Mutating a minibinder against CymR

The target is the HTH-type transcriptional regulator CymR, from Bacillota.

Target sequence: MRISAKGRYGLAAMIYLASGFEGQRFITVTSISEELDISKIYLEQVFSSFKKAGLVESAKGAGGGYRLLLPPDKVTVYDILSATEQTLFEKAKEFPGSRAKNIDRAIRETVVEAVDRAVADKLKSVTVYDLASAAEKYGTQDNIMFYI

Starting binder sequence: MSEEEREKFLKELEKRYYEYRKKSKDVDEMFERFKEFVRQSGLDPNELDDFLAPVLLKIEKEKAKQ

Folding the sequences together gives this model.
Amino acid sequence: MRISAKGRYGLAAMIYLASGFEGQRFITVTSISEELDISKIYLEQVFSSFKKAGLVESAKGAGGGYRLLLPPDKVTVYDILSATEQTLFEKAKEFPGSRAKNIDRAIRETVVEAVDRAVADKLKSVTVYDLASAAEKYGTQDNIMFYI
Amino acid sequence: MSEEEREKFLKELEKRYYEYRKKSKDVDEMFERFKEFVRQSGLDPNELDDFLAPVLLKIEKEKAKQ
């Protein structure tokens, strides 16, 4: 499985939104763009996908913004990548010139689809809360030298 | 892709941004136009974002200086 740039930017944006969830703040696209150094136009496409998937809501008015519809521990990486990727898993390519469709099916069903299920199960087990917690931990580790 | 070919492609994407934003009613339609262009060019649409995202950011930063 490959995660696209859209998927990576989507994950980053959702981690950032998680930081504002406790106050139930709407966070502007400009704020996200400046923090993450990602195009505002690109982020609008990402958030359009999230809105269609029911993961975020938007606010009207000057400085409009987005917030999570669900608590960060209820939004999974699987939910995010399913919203941003056209297809989450690529179809396995058949052997060139294969006459043995039963061999291709055996590989596909026994190996490829089983691996895809294991990956999907893992992605469903990781939440935005988990990612935000990991990001905070790594930020604290990077800053320990400066507080001593 | 050579560095010369890459620069040419990035300039083409910038040109198409201005064209597509005029033709498109929203960002979703604009990005569908970019995907179709990339598909017609023989490039992997999954790689489009690696080229397009920096181009859009550059355009936005240039506009912010005005």

All structures and changes in binding described here come from computer prediction, not from experiment.

The first trial made the mutation A53R in the binder's third helix. The variant's affinity was estimated to be far lower than that of the starting design, which remained the reference. A53 had rested against the target's Y9 and Y42, whereas the arginine variant could not be placed with confidence. A long, charged side chain probably did not fit beside these aromatic rings.

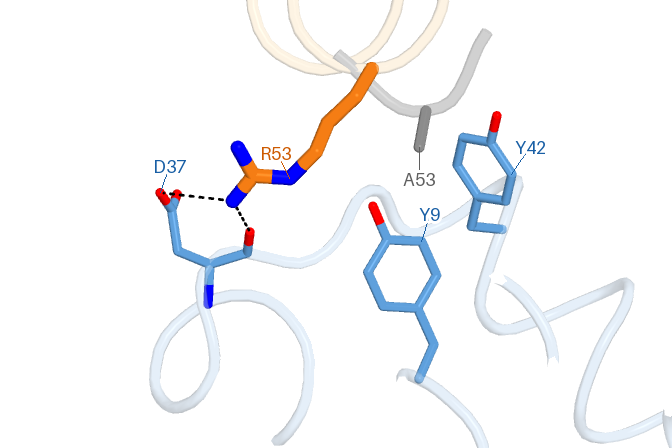
A53R beside the target's Y9, D37 and Y42, with the old side chain gray, the new one orange and target residues blue. In every panel, a dashed line is a polar contact in that particular model; only those that persist from model to model count as bonds in the text.

Trial 2 changed the neighboring position with P54L. Modelled in complex with the target, this variant appeared to be a stronger binder, and it became the reference. Neither side chain made lasting contact with the target, although the binder's N46 now lay against the target's R2. The benefit may have been indirect, since replacing a proline restores a backbone hydrogen bond donor and can reshape a helix.

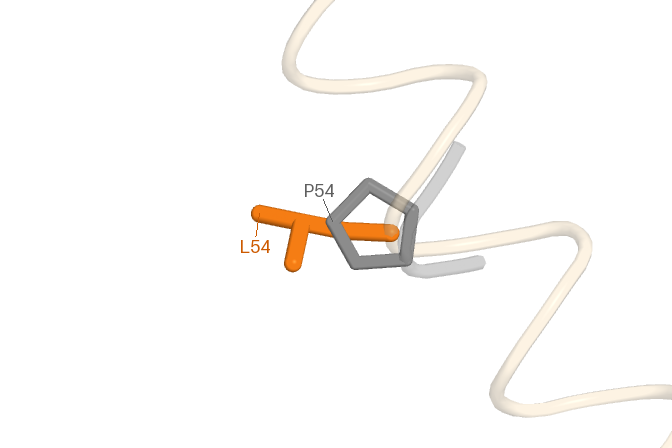
P54L, with no target residue near enough to be drawn.

Trial 3 introduced A53P. The model expected improved binding, so the mutation joined L54 in the reference. Like alanine, proline sat against the target's Y9 and Y42, and its compact, nonpolar ring may have fitted the tyrosines more snugly. The contacts alone did not explain the gain, as the binder's N46 lost touch with the target's R2 and its D50 lost a salt bridge to R8.

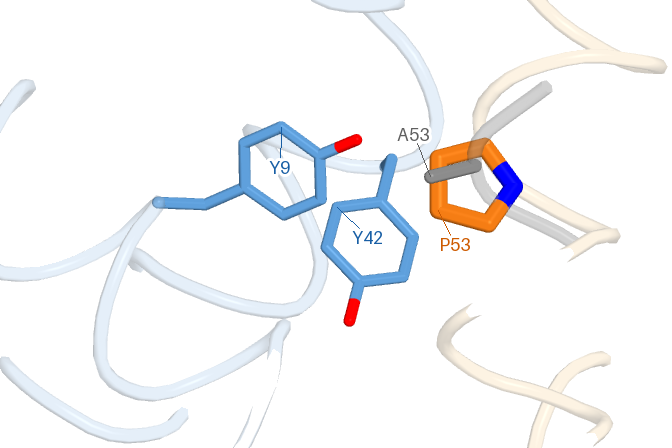
A53P with the target's Y9 and Y42.

Trial 4 tested E60T, further along the same helix. With it in place, predicted binding fell sharply, and the reference was kept. E60 had lain along the target's S39, K40 and I41, hydrogen bonding to S39 and to the backbone of the other two. Threonine, short and uncharged, only grazed this patch. New contacts from the binder's D49 to the target's R2, S4 and A5 evidently did not compensate.

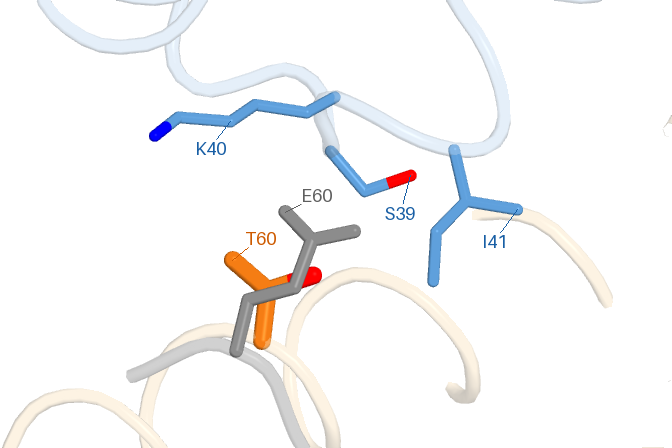
E60T with the target's S39, K40 and I41.

Trial 5 combined F31Y, D49T and P53K. The predicted result was a large loss of binding, with no reliable complex, and the set was dropped. The binder's F31, D49 and P53 had all contacted the target's Y42, with D49 supplying a hydrogen bond. Lysine at 53 recalled the earlier arginine, but no single mutation could be blamed.

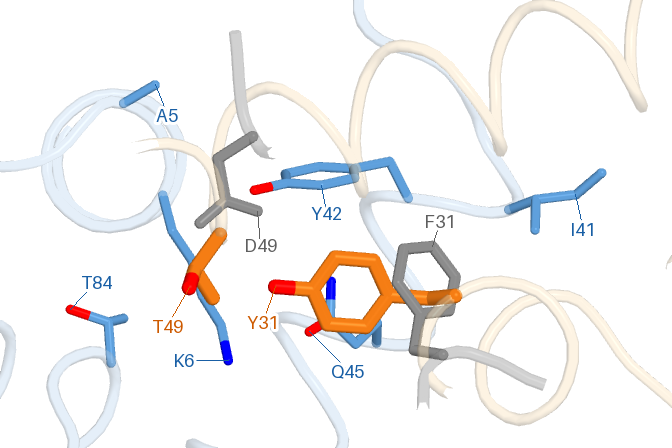
F31Y and D49T, laid onto the reference pose, with target residues including K6, Y42 and Q45.

Trial 6 brought together D50Y, P53M and E60M. Affinity was estimated to be far below that of the reference, which stood. The model found no convincing placement for this variant. The binder's D50 had only brushed the target's A5, so likelier causes were the longer side chain at 53 and methionine's inability to replace the hydrogen bonds of E60.

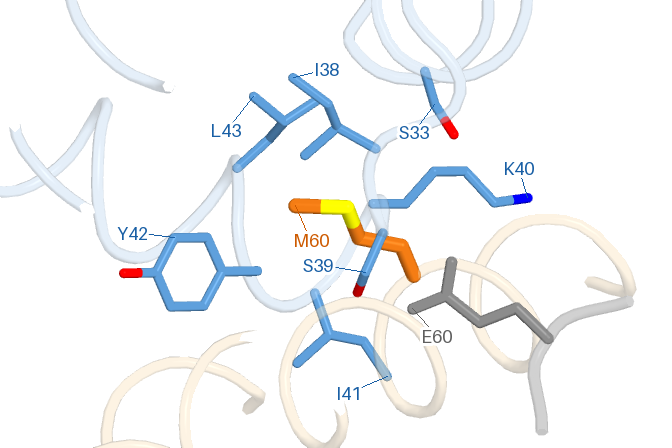
E60M, laid onto the reference pose, with target residues including S39, K40 and I41.

Trial 7 made the single mutation E60N. The modelled variant seemed a weaker binder and was not kept. Asparagine still touched the target's S39 and bonded to the backbone of K40, but lost the hydrogen bonds to S39 and I41. The binder's Y17 and L56 also let go of I41. A shorter, neutral amide apparently did only part of glutamate's job.

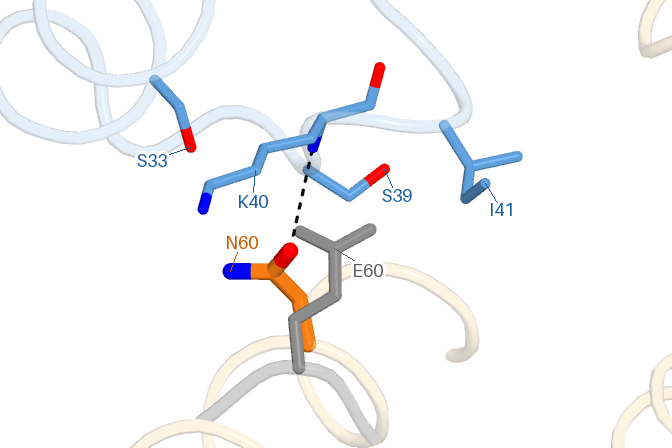
E60N with the target's S33, S39, K40 and I41.

Trial 8 tried P53Y. The model expected greatly diminished binding, and proline stayed. The fit against the target's Y9 and Y42 gave way to a complex too uncertain to interpret. Aromatic rings often pack well together, but this result and A53R suggested that the site had room only for a small residue.

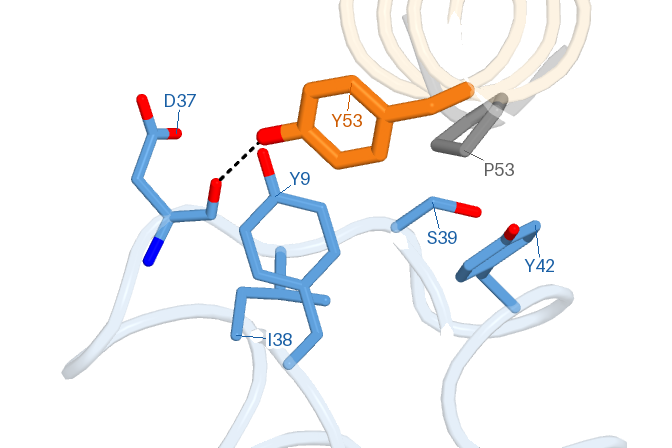
P53Y with the target's Y9, D37, I38, S39 and Y42.

Trial 9 tested L56I, also in the third helix. Predicted binding dropped steeply, so the mutation was discarded. Leucine had leaned on the target's I41, and isoleucine touched S39 and Y42 as well. However, the binder's E60 lost its hydrogen bond to S39 and its packing against I41. Isoleucine branches closer to the backbone, which may have shifted the helix enough to disturb E60.

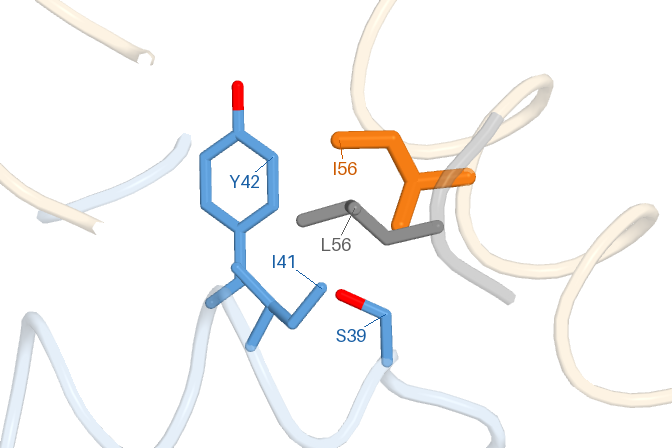
L56I with the target's S39, I41 and Y42.

Trial 10 combined F31L, L56I and K61I. Adopting them was predicted to cost a great deal of binding, and the reference was unchanged. No trustworthy complex emerged. L56I had already been damaging alone, while the other mutations removed the ring that met the target's Y42 and Q45 and the charge that paired with its D37. Their separate costs could not be read.

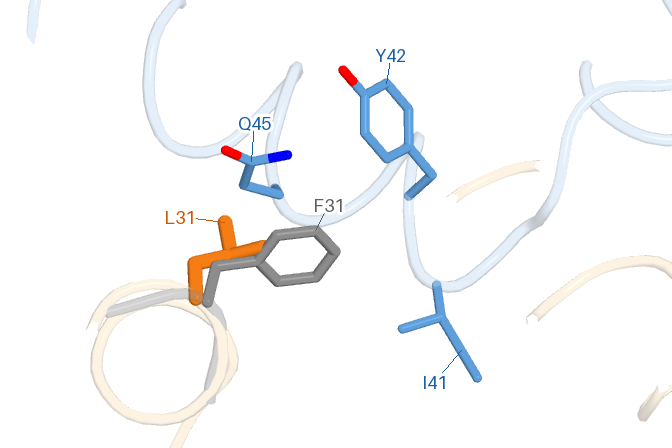
F31L, laid onto the reference pose, with the target's I41, Y42 and Q45.

Trial 11 introduced V27N, N46Q and E60Q. Estimated affinity was close to that of the reference, which was retained. Q60 kept the contact with the target's S39 and the bond to the K40 backbone, and traded the other hydrogen bonds for one to S33. Q46 bonded to the target's R2, and the binder's D49 reached the backbone of A5 and K6. In the second helix, N27 gave up valine's packing against the target's E44 and Q45, and D28 lost its links to S48 and K52. Gains and losses may have cancelled.

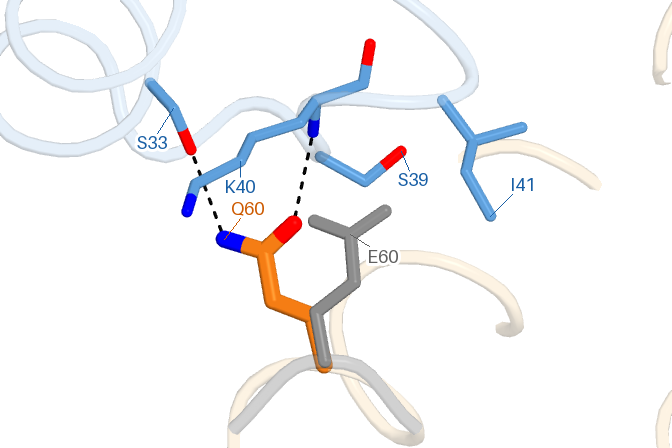
E60Q with the target's S33, S39, K40 and I41.

Trial 12 made the mutation L56F. In the modelled complex the variant looked a much weaker binder, and leucine stayed. Phenylalanine touched the target's Y42 in addition to I41, but the binder's E60 again lost its hydrogen bond to S39. As with isoleucine, wider contact did not help, plausibly because the different shape unsettled this neighboring bond.

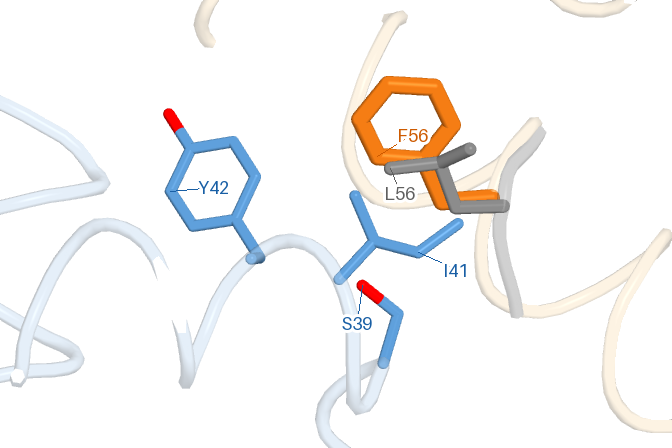
L56F with the target's S39, I41 and Y42.

Trial 13 tested D28F in the second helix. The model expected reduced binding, so the reference held. Aspartate had formed a hydrogen bond with the target's S48 and a salt bridge with K52. Phenylalanine could only rest against Q45 and S48, which seemed a poor exchange on such a polar surface.

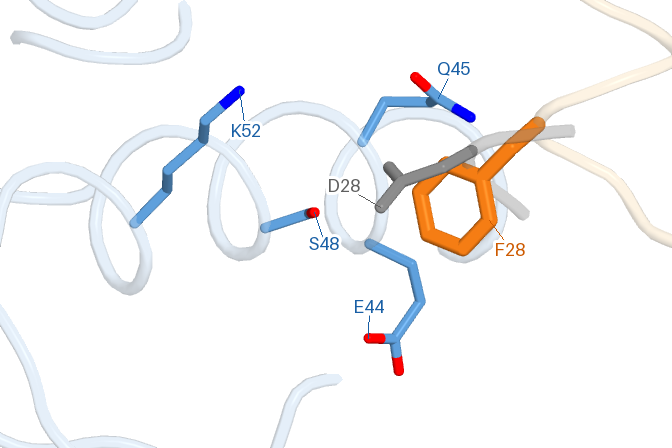
D28F with the target's E44, Q45, S48 and K52.

Trial 14 joined F31W, L57E and E60K. Computed binding fell a long way, with no dependable pose, and none was carried forward. L57 had lain against the target's D37 and S39, so glutamate there risked repelling D37. Lysine at 60 could not accept hydrogen bonds from the target's backbone. Either could have contributed, as could the larger ring at 31.

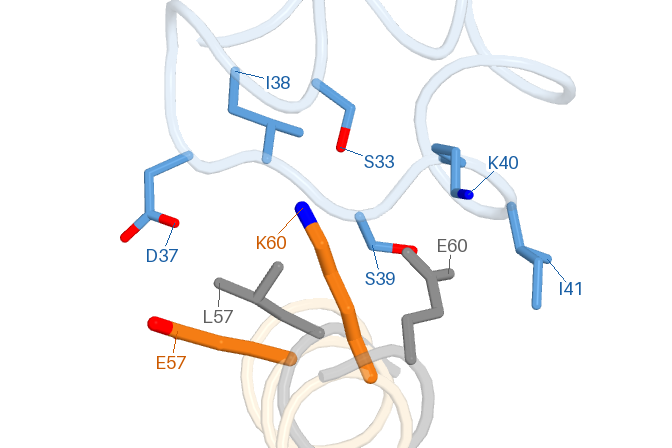
E60K and L57E, laid onto the reference pose, with target residues including D37, S39 and K40.

Trial 15 combined V27F, L57D and E60N. The predicted outcome was a severe loss of binding, and the set was rejected. The binder could not be positioned reliably. Since E60N alone had cost less, the extra damage presumably involved the bulkier ring near the target's E44 and Q45, the acid near its D37, or both.

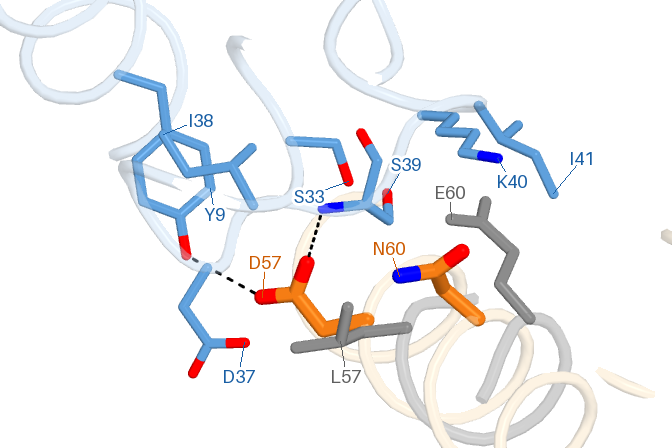
E60N and L57D with target residues including D37, S39, K40 and I41.

Trial 16 made the mutation F31N. Affinity was estimated to be much lower than that of the reference, and phenylalanine stayed. Asparagine kept the contact with the target's Q45 but no longer reached Y42. This suggested that the ring's packing against the tyrosine was an important part of the interface.

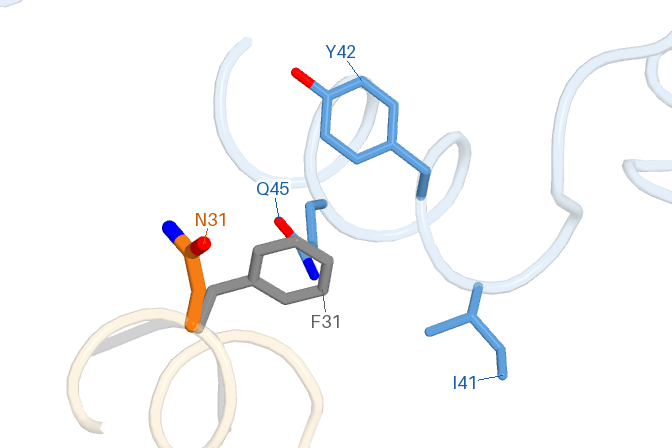
F31N with the target's I41, Y42 and Q45.

Trial 17 introduced D50E, F51L and K63E. The modelled variant appeared to bind more strongly, and all three entered the reference. Where D50 had hardly met the target, the longer E50 formed salt bridges with its R2 and R8. The binder's D49 exchanged its hydrogen bond to the target's Y42 for a salt bridge with R2 and contacts with S4 and A5. Positions 51 and 63 made no lasting target contact before or after. The added charge pairing was a plausible explanation, but no mutation was tested alone.

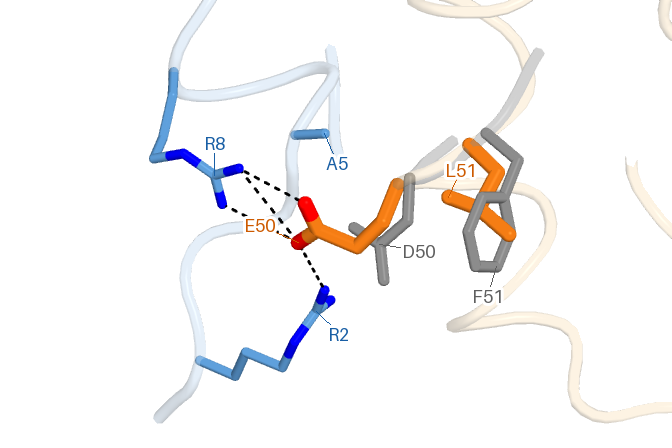
D50E and F51L with the target's R2, A5 and R8.

Trial 18 tested F31W by itself. The model expected diminished binding, and the mutation was not kept. Tryptophan touched the target's Y42 and Q45 just as phenylalanine had, so the contacts did not explain the loss. The larger ring may simply have fitted less well.

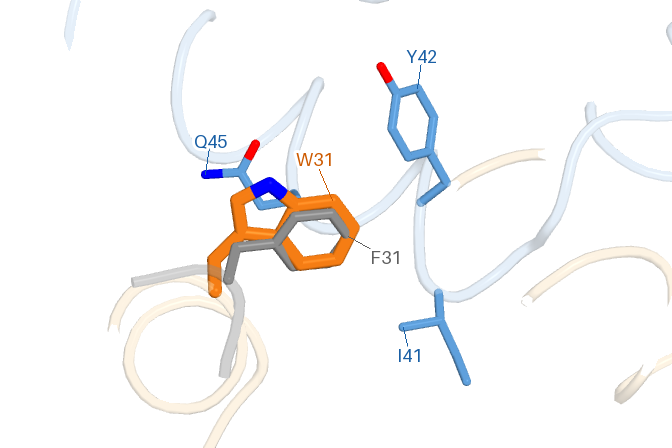
F31W with the target's I41, Y42 and Q45.

The best design was therefore the one from trial 17, carrying D50E, F51L, A53P, P54L and K63E. It had a confidently modelled interface and was predicted to bind far better than the starting design.

Final binder sequence: MSEEEREKFLKELEKRYYEYRKKSKDVDEMFERFKEFVRQSGLDPNELDELLPLVLLKIEKEEAKQ

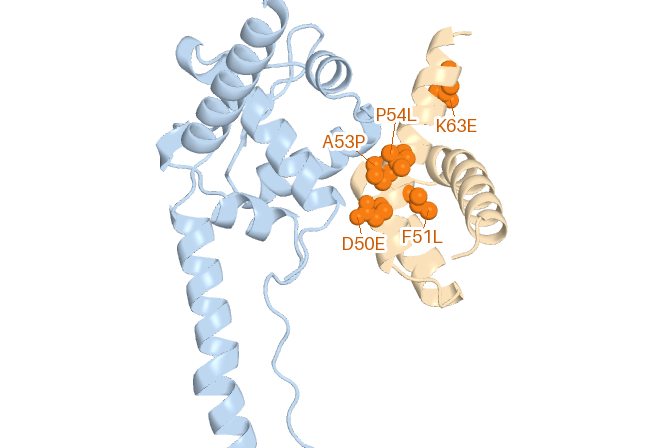
The final complex, with the target pale blue, the binder pale orange and side chains that differ from the start as orange spheres.

Against CymR, the predictions favor a close fit around the target's I41 and Y42. Binder position 53 should be compact, with proline preferred to alanine, and arginine and tyrosine avoided. Position 31 favors phenylalanine over a small polar residue or a larger ring. Position 56 favors leucine, as both isoleucine and phenylalanine appeared to disturb E60.

Around these nonpolar contacts, the predictions favor acidic side chains with enough reach. E60 bonds to the target's S39 and the backbone of K40 and I41; shorter residues did worse, and glutamine broke even only alongside other mutations. D28 suits the target's S48 and K52 better than an aromatic ring does, while D49 and E50 together meet its R2 and R8. Near the target's D37, the best design kept L57 and K61, and acids at 57 look risky, though they were tried only in combination. Away from direct contact, leucine is favored over proline at 54. Added bulk is best avoided at the interface unless it preserves the hydrogen bonds and salt bridges nearby.